# Mutations in a minibinder directed at an AbiEi antitoxin

The target is an AbiEi antitoxin, a transcriptional regulator from a type IV toxin-antitoxin system. The site comprises a helical stretch and nearby loops, against which an 88-residue minibinder lays its β-sheet. All structures and outcomes described here are computed, and none rests on a binding measurement.

Target sequence: MQLVTPNSGAHGKGSRSGFYRSAKSGEWERIARGLYFPEGALAADWDQLEASARRPEATICLVSALAYYDLTDVIPDALDVAIPRGTRAPASEGAIRWHRFDAGTFILEREDVVIPGSTQRIGIYTPERTIVDCFRLRADTGYEIPRDALKEWLRRGGKPAKLMKVAQALPRSTKPVRDALEILT

Starting binder sequence: MSVTVQYNPKARSADGELLPRFLLRYDDGRLVLISIRGAEVTVIAFPSDGSPSAREVTFPGDLEAAFAELGISEEEILAEMRAALAAR

Backbone model:
Amino acid sequence: MQLVTPNSGAHGKGSRSGFYRSAKSGEWERIARGLYFPEGALAADWDQLEASARRPEATICLVSALAYYDLTDVIPDALDVAIPRGTRAPASEGAIRWHRFDAGTFILEREDVVIPGSTQRIGIYTPERTIVDCFRLRADTGYEIPRDALKEWLRRGGKPAKLMKVAQALPRSTKPVRDALEILT
Amino acid sequence: MSVTVQYNPKARSADGELLPRFLLRYDDGRLVLISIRGAEVTVIAFPSDGSPSAREVTFPGDLEAAFAELGISEEEILAEMRAALAAR
């Protein structure tokens, strides 16, 4: 058995009992009575399940959130998850990178989304908060990732005034975001 | 009660180590995520109407007891998981 994303022509053949036998042989998931995973189901979705279980405040952030919105071509090697500062980062089995964000602004621009292939939910920051956070933490992400994300976000009709409002509500965020907007607009 | 078992033999831990994982999906809405790191097994249960919980158990002596404690009594699923682990 394994988690796979089916591509064209790669799925198992035959009846529902054929799927069960294929799962036992390690070819495809058991889907005769359950969910056939669509091509969007990835191992990272199970990291979201783990993150949500270990912390109810778990919020997808930074490069992982940019990837969620298709605002970067970078494929993160771990799921970036924010938790409020003042709590200890949990041990985790999956590839989860925990970030401690300021508790006073933790919920700013935070939304809940359904974890694909489940009924469980996890937090995620909006594109605006994510871009601002990547600029604020550019020592870790580099400058190019949030700059390219901002460029694409603007191309999609993102509003600079809203981005600046978010930046002004966060520490050490106003100048780097304003400077980037002045170059790109 | 039916259950769907999904297996990811190539998942990676935060340290980059191989971390085989199983996701059990029950038709009543329960999920069980199982992660295997060497001789250690972590089981995270997602009840249909409650908060998720996580437990660590020691494989192989503790696995059957841990599944019984979690209400996981599907012998076929245990056999599939054991076979998949042995093939590593």

The target's helix presents hydrophobic W46, L49 and A53 beside acidic D47 and E50, and a neighbouring loop adds E93. Each mutant is built from, and compared with, the best design so far, called the incumbent. Mutated positions always belong to the binder.

## Y to H at position 7, R to V at position 21

This pair is predicted to be severely damaging, and the mutant has no reliable docked pose. In the starting design, binder Y7 on strand 1 only grazes target W46, whereas R21 on strand 2 lies against that ring and forms salt bridges with D47 and E50. Valine lacks both the reach and the charge, making R21 the likelier source of the loss, although the mutations are not separated.

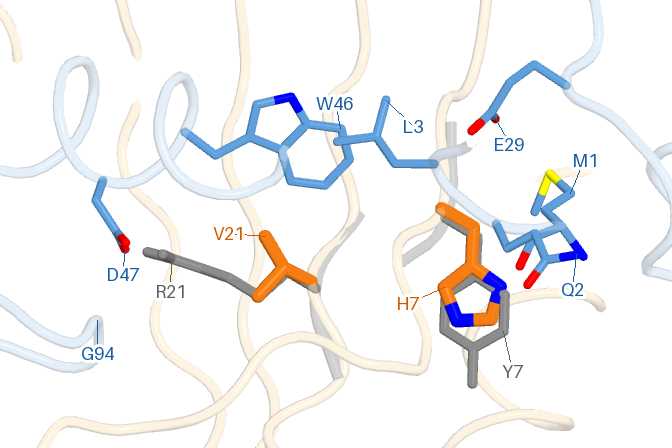
Y to H at position 7 and R to V at position 21, overlaid on the incumbent's pose near target W46 and D47, with old side chains gray, new ones orange and target residues blue. Each close-up shows one of several predicted models, with close polar atoms joined by dashes; some don't hold up in repeat predictions, and the text doesn't count them.

## F to V at position 22, I to V at position 44

Computed binding goes down sharply. Binder I44 on strand 4 rests against target E50, while the shorter valine only brushes A53. Position 22 exchanges a faint contact with target W46 for packing on W28, and binder Y7 and L63 find new partners in target A32, R33 and F19. These contacts suggest a binder displaced from its original seat.

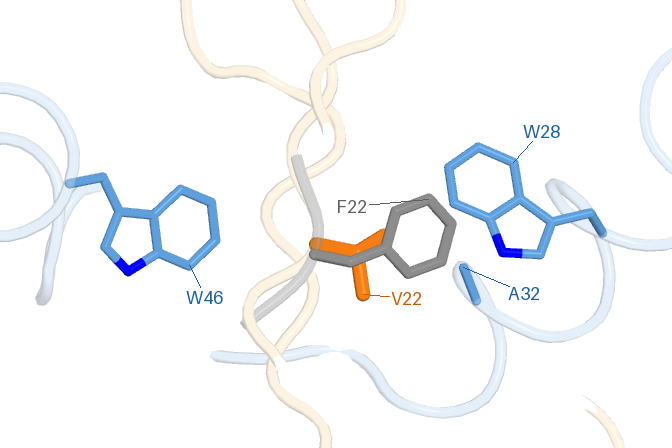
F to V at position 22, with the old binder overlaid on the new pose, near target W28, A32 and W46.

## Y to W at position 7, R to H at position 21, L to A at position 23, I to Y at position 77

The four mutations together are predicted to be very harmful, leaving no dependable pose. Histidine is a poor substitute for the long, charged R21, and alanine removes most of the L23 side chain that covers target W46 and L49. Either could matter. Binder Y7 is marginal to the interface, and I77 in helix 2 has no stable target contact.

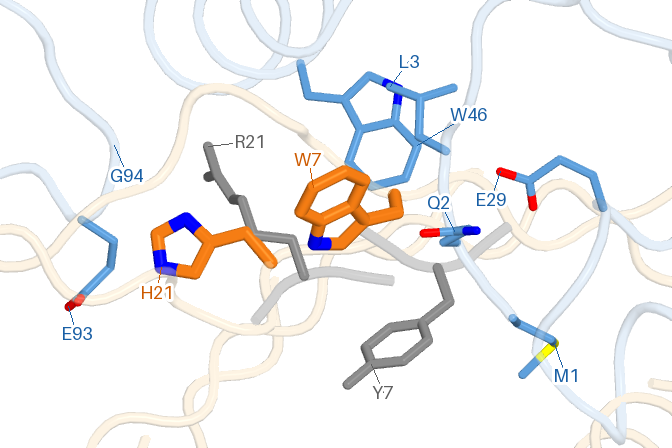
Y to W at position 7 and R to H at position 21, overlaid on the incumbent's pose near target E29, W46 and E93.

## Q to M at position 6, Y to F at position 7, R to M at position 21, R to I at position 25

Computed binding again falls steeply, and the mutant cannot be placed with confidence. Methionine keeps much of the length of R21 but cannot pair with target D47 and E50. Isoleucine cannot reproduce the side-chain hydrogen bond from R25 to the backbone of target G117. Binder Q6 and Y7, both beside W46, change too, so no single cause is established.

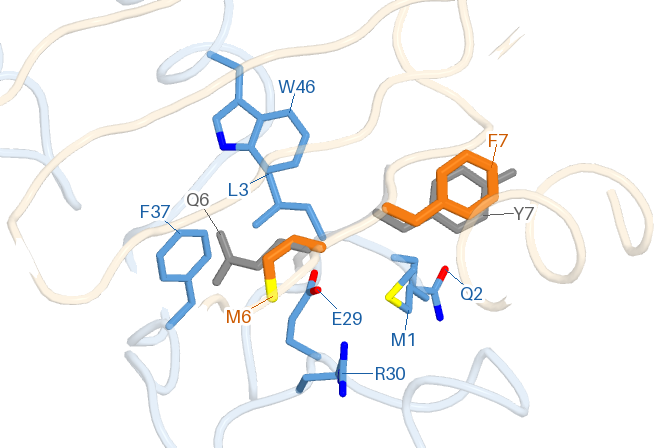
Q to M at position 6 and Y to F at position 7, overlaid on the incumbent's pose near target F37 and W46.

## A to L at position 14

This mutation is predicted to be helpful, and the mutant becomes the incumbent. Binder A14 sits in a loop that lightly touches target E93 through I96. Leucine extends that reach to A78 and R97, and the pose shifts. The larger nonpolar group may fill space at the rim, but its contacts remain faint and explain the gain only in part.

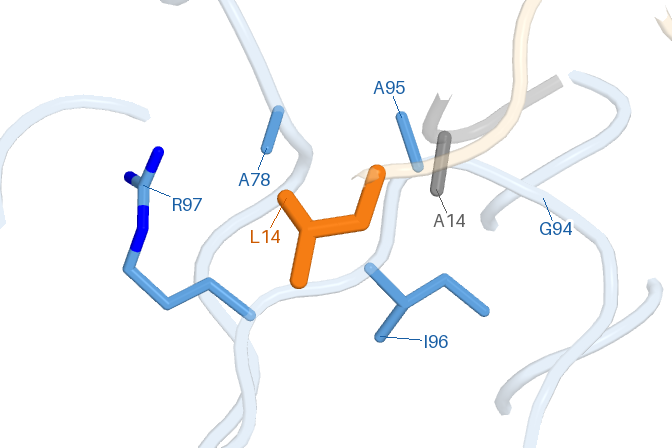
A to L at position 14, beside target A78, G94, A95, I96 and R97.

## F to S at position 46, E to F at position 56

A large drop in computed binding follows, with no credible pose. Binder F46 on strand 4 covers target L49, A53 and Q120, a surface that serine is too small and polar to fill. In the incumbent, E56 on strand 5 forms a salt bridge with target R54, which phenylalanine cannot keep. Both losses are plausible causes.

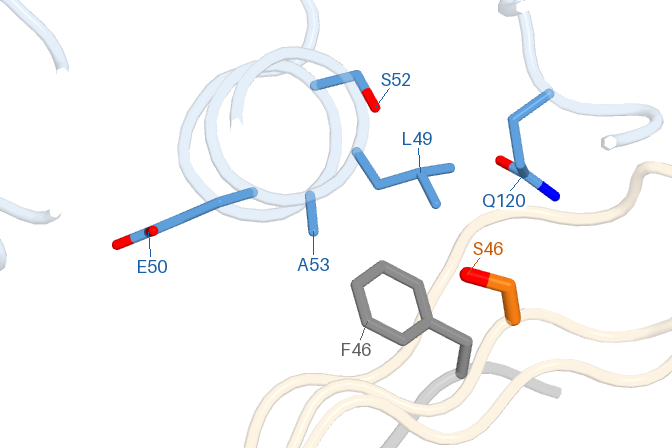
F to S at position 46, beside target L49, A53 and Q120.

## K to N at position 10, T to S at position 42, S to V at position 48, F to L at position 67

This set is predicted to be advantageous, and all four mutations are carried forward. Position 42 on strand 4 keeps its packing against target E93 but loses its hydrogen bond to it. Position 48 gives up a light touch on target T119, and positions 10 and 67 have no persistent target contact before or after. The pose moves, but the contacts do not account for the improvement.

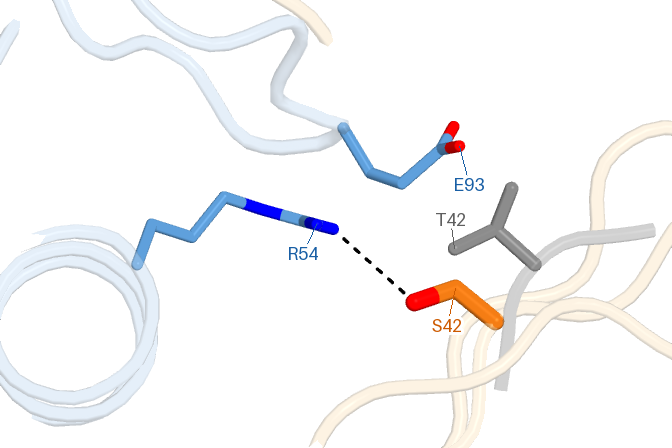
T to S at position 42, beside target R54 and E93.

## S to R at position 35

Arginine here is predicted to be highly damaging. Binder S35 on strand 3 packs against target E93. The replacement forms salt bridges with both E50 and E93, but also comes close to the positive R54. As the pose shifts, binder I44 reaches target A53 and S42 loses its packing on E93. Crowding and repulsion probably outweigh the new ion pairs.

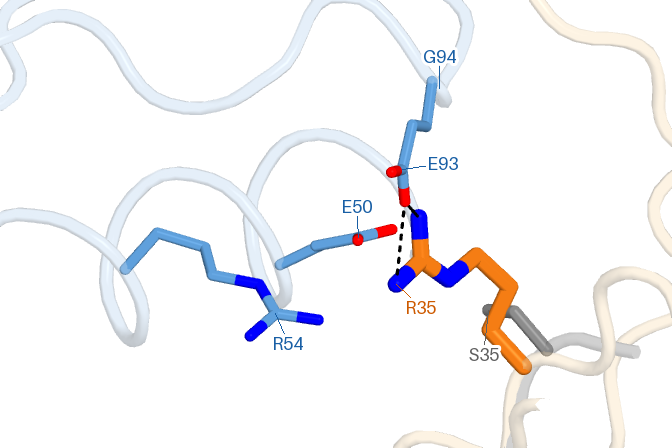
S to R at position 35, among target E50, R54 and E93.

## S to D at position 35

Computed binding goes down with aspartate too, though less steeply. D35 still packs on target E93 but brings negative charge close to E50, and binder I44 again meets A53 in a shifted pose. Since both charges fare worse than serine, this spot among charged target residues appears to suit a small, neutral side chain.

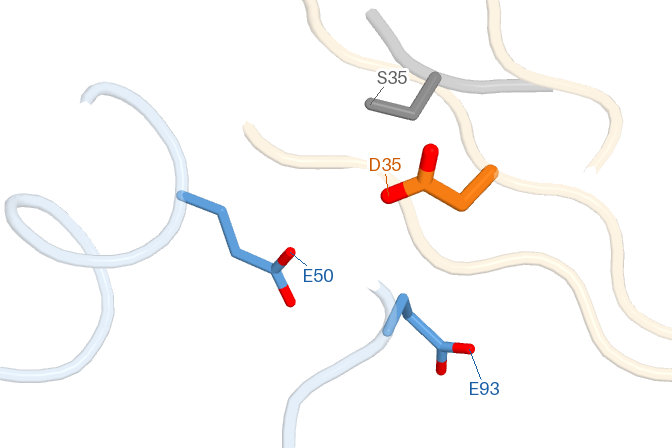
S to D at position 35, beside target E50 and E93.

## L to W at position 23, P to Y at position 52

The double mutant is predicted to bind far more weakly and has no trustworthy pose. Binder L23 fits against target W46 and L49, and P52, in a loop, rests on A53. Large aromatic rings at these already occupied spots may hold the surfaces apart, though this mutant cannot apportion the effect.

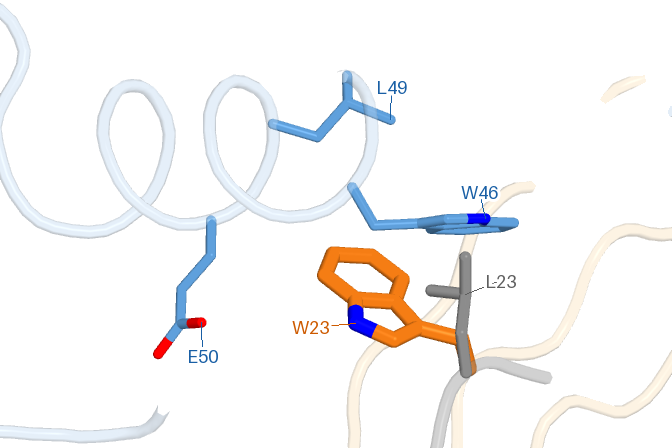
L to W at position 23, beside target W46, L49 and E50.

## Q to L at position 6, I to A at position 77

These mutations are predicted to be harmless but offer no gain, so the incumbent stays. Leucine packs on target W46 as glutamine does, despite a shift in pose, suggesting that this contact does not need an amide. Position 77 has no lasting target contact with either side chain.

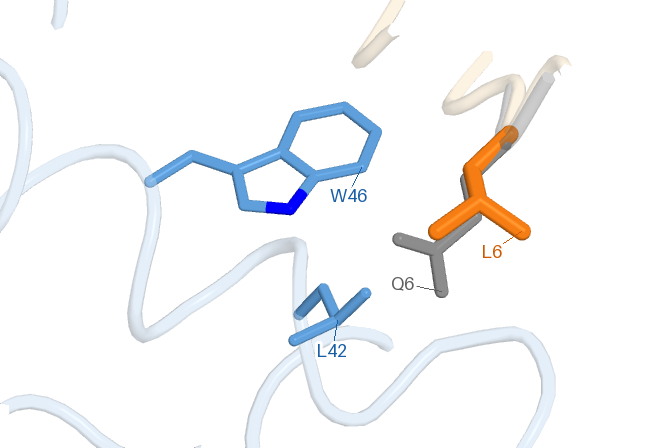
Q to L at position 6, with the old binder overlaid on the new pose, near target L42 and W46.

## E to R at position 40, I to V at position 72

Computed binding goes up, and both mutations join the incumbent. Binder E40 on strand 4 has no steady partner, whereas R40 forms a salt bridge with target E93, which binder R37 also engages. Reversing the charge near this acidic loop is the likely benefit. Position 72 makes no stable target contact, but the pose shifts and its contribution cannot be excluded.

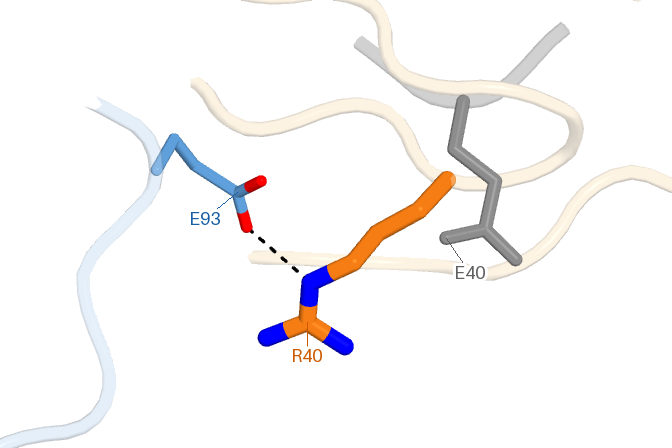
E to R at position 40, beside target E93.

## Q to A at position 6, S to R at position 13

The pair is predicted to be harmful. Binder Q6 now packs on target F37 and W46, and alanine keeps only W46. In place of the glancing loop contacts of S13, arginine packs on target E93, forms a salt bridge with it and hydrogen bonds to its backbone. However, the R40 bridge to E93 disappears, and binder E56 leaves target R54 for the like-charged E93. The added arginine may merely displace an existing partner.

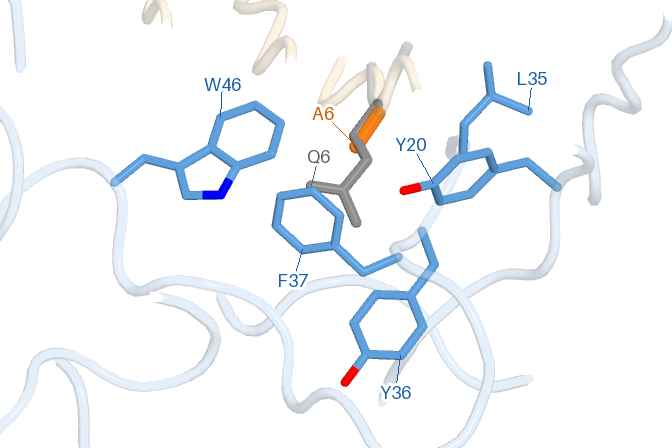
Q to A at position 6, with the old binder overlaid on the new pose, near target L35, F37 and W46.

## R to T at position 12, R to L at position 25, R to L at position 37, F to L at position 46

This combination is predicted to be strongly damaging. The arginine replacements lose, respectively, a backbone-to-backbone hydrogen bond with target A95, the hydrogen bond to the G117 backbone and a salt bridge with E93. Binder L46 retains target A53 and Q120 but not L49. In the shifted pose, binder S42 also loses a hydrogen bond that it makes to target R54 in the incumbent, and E56 nears E93. A new bond from the binder's P47 backbone to Q120 evidently does not compensate.

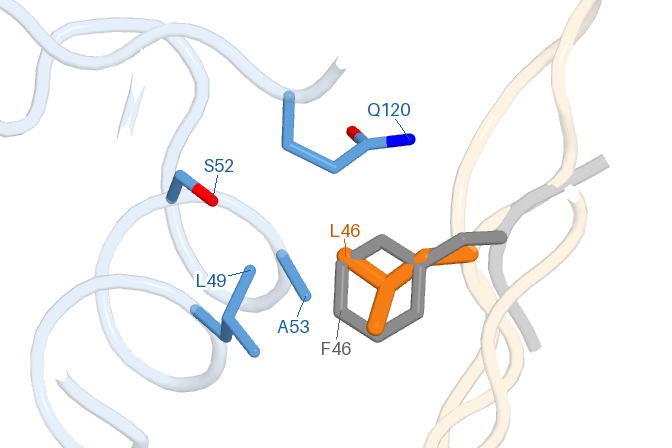
F to L at position 46, beside target L49, A53 and Q120.

## P to Y at position 52

On its own, this mutation lowers computed binding greatly. Tyrosine still packs on target A53, but the pose changes. Binder R37 gains a hydrogen bond to the E93 backbone, while E56 trades its bridge with target R54 for an unfavorable approach to E93. Proline's compactness or its rigid backbone probably helps seat this loop. The mutation could therefore suffice to explain the earlier loss alongside L to W at position 23.

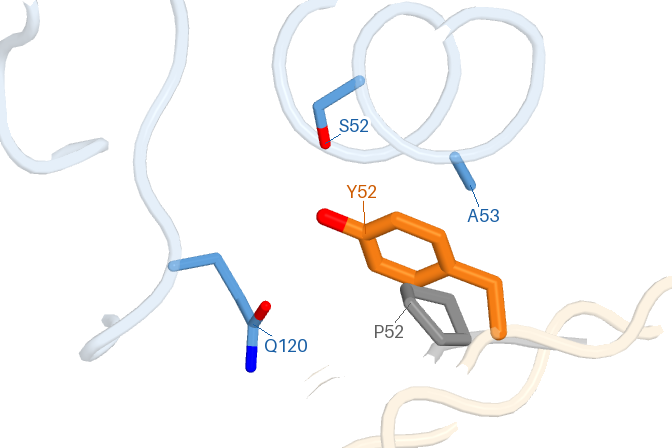
P to Y at position 52, with the old binder overlaid on the new pose, near target S52, A53 and Q120.

## R to Q at position 21, L to I at position 31

The predicted harm is severe, and no convincing pose emerges. Binder L31 on strand 3 only skims target L49, S118 and Q120, and isoleucine is a conservative replacement. Glutamine is polar but cannot form the salt bridges of R21 with target D47 and E50. Every mutant lacking R21 shows the same loss of pose, which implicates this arginine even though it is never changed alone.

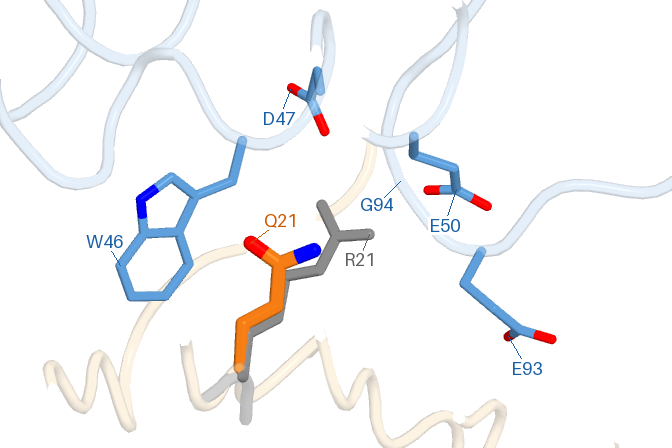
R to Q at position 21, overlaid on the incumbent's pose near target W46, D47 and E50.

## N to S at position 10, F to W at position 46

Both mutations together are predicted to be tolerated, without displacing the incumbent. Position 10 loses only a faint contact with target S25. Tryptophan covers target L49, A53 and Q120 as phenylalanine does, consistent with a preference for a large aromatic ring. The pose adjusts, with binder L33 leaving target E50 and both S42 and E56 releasing R54, so those contacts appear dispensable in this setting.

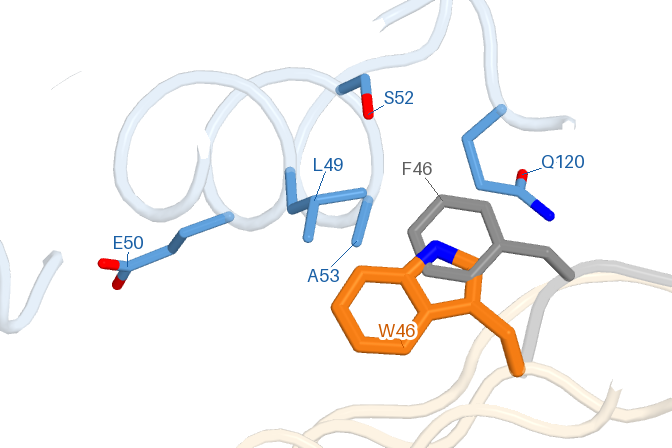
F to W at position 46, beside target L49, A53 and Q120.

## R to Y at position 12, S to L at position 42

Computed binding goes down markedly. The binder loop at position 12 loses its backbone hydrogen bond with target A95, as it does in the threonine-containing mutant. Leucine at position 42 packs on target E50 and E93 but cannot hydrogen bond to R54. Binder S35 loses E93 and I44 gains A53 as the pose shifts. A bulky nonpolar group may suit this charged patch poorly, although the loop mutation could also be responsible.

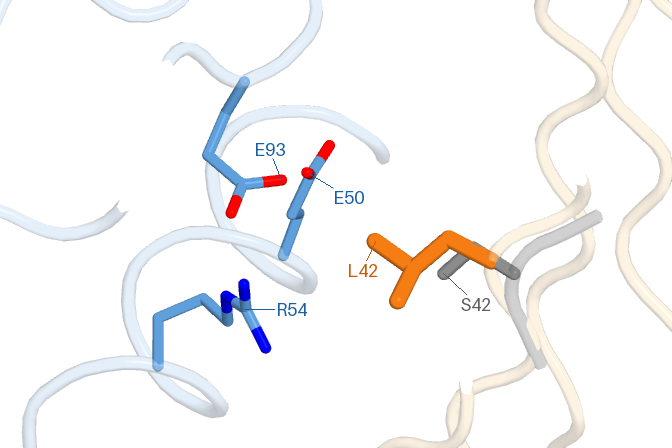
S to L at position 42, with the old binder overlaid on the new pose, near target E50, R54 and E93.

## The final design and what the target favors

The best design is the incumbent formed by E to R at position 40 and I to V at position 72. It also carries N10, L14, S42, V48 and L67 from earlier mutants. It is predicted to bind far better than the starting design, with a confidently modelled interface.

Final binder sequence: MSVTVQYNPNARSLDGELLPRFLLRYDDGRLVLISIRGARVSVIAFPVDGSPSAREVTFPGDLEAALAELGVSEEEILAEMRAALAAR

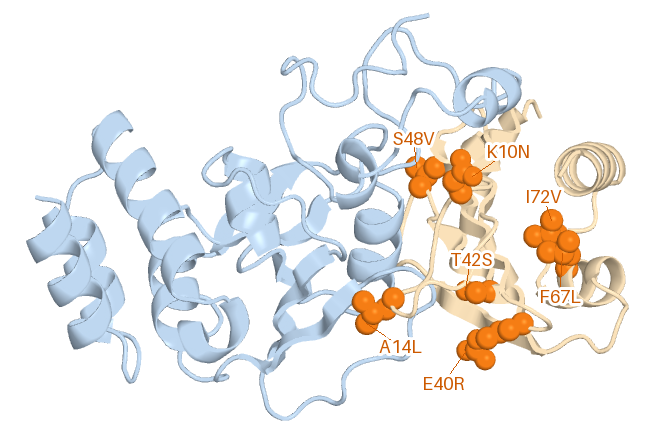
The final complex, with the target pale blue, the binder pale orange and side chains that differ from the start as orange spheres.

The predictions favor a binder that covers the target's hydrophobic helix face and meets the adjacent acids with well-placed arginines. Binder R21 appears central, packing on target W46 while pairing with D47 and E50. Binder Q6, N8, L23 and L33 complete the cover of W46, and leucine is an acceptable alternative at position 6. Target L49, A53 and Q120 favor a large aromatic at binder position 46, with proline at position 52 against A53 and I44 against E50.

Around target E93, the predictions favor arginines at binder positions 37 and 40 and small neutral residues at 35 and 42. Leucine is preferred to alanine at position 14. The hydrogen bonds from binder R12 and R25 to the target backbone at A95 and G117 seem worth keeping, though neither is tested alone.

The clearest changes to avoid are arginine or aspartate at position 35 and tyrosine at position 52. Combined mutations also argue against replacing R21 or shrinking F46. An added salt bridge appears to help only when it leaves the neighbouring contacts in place.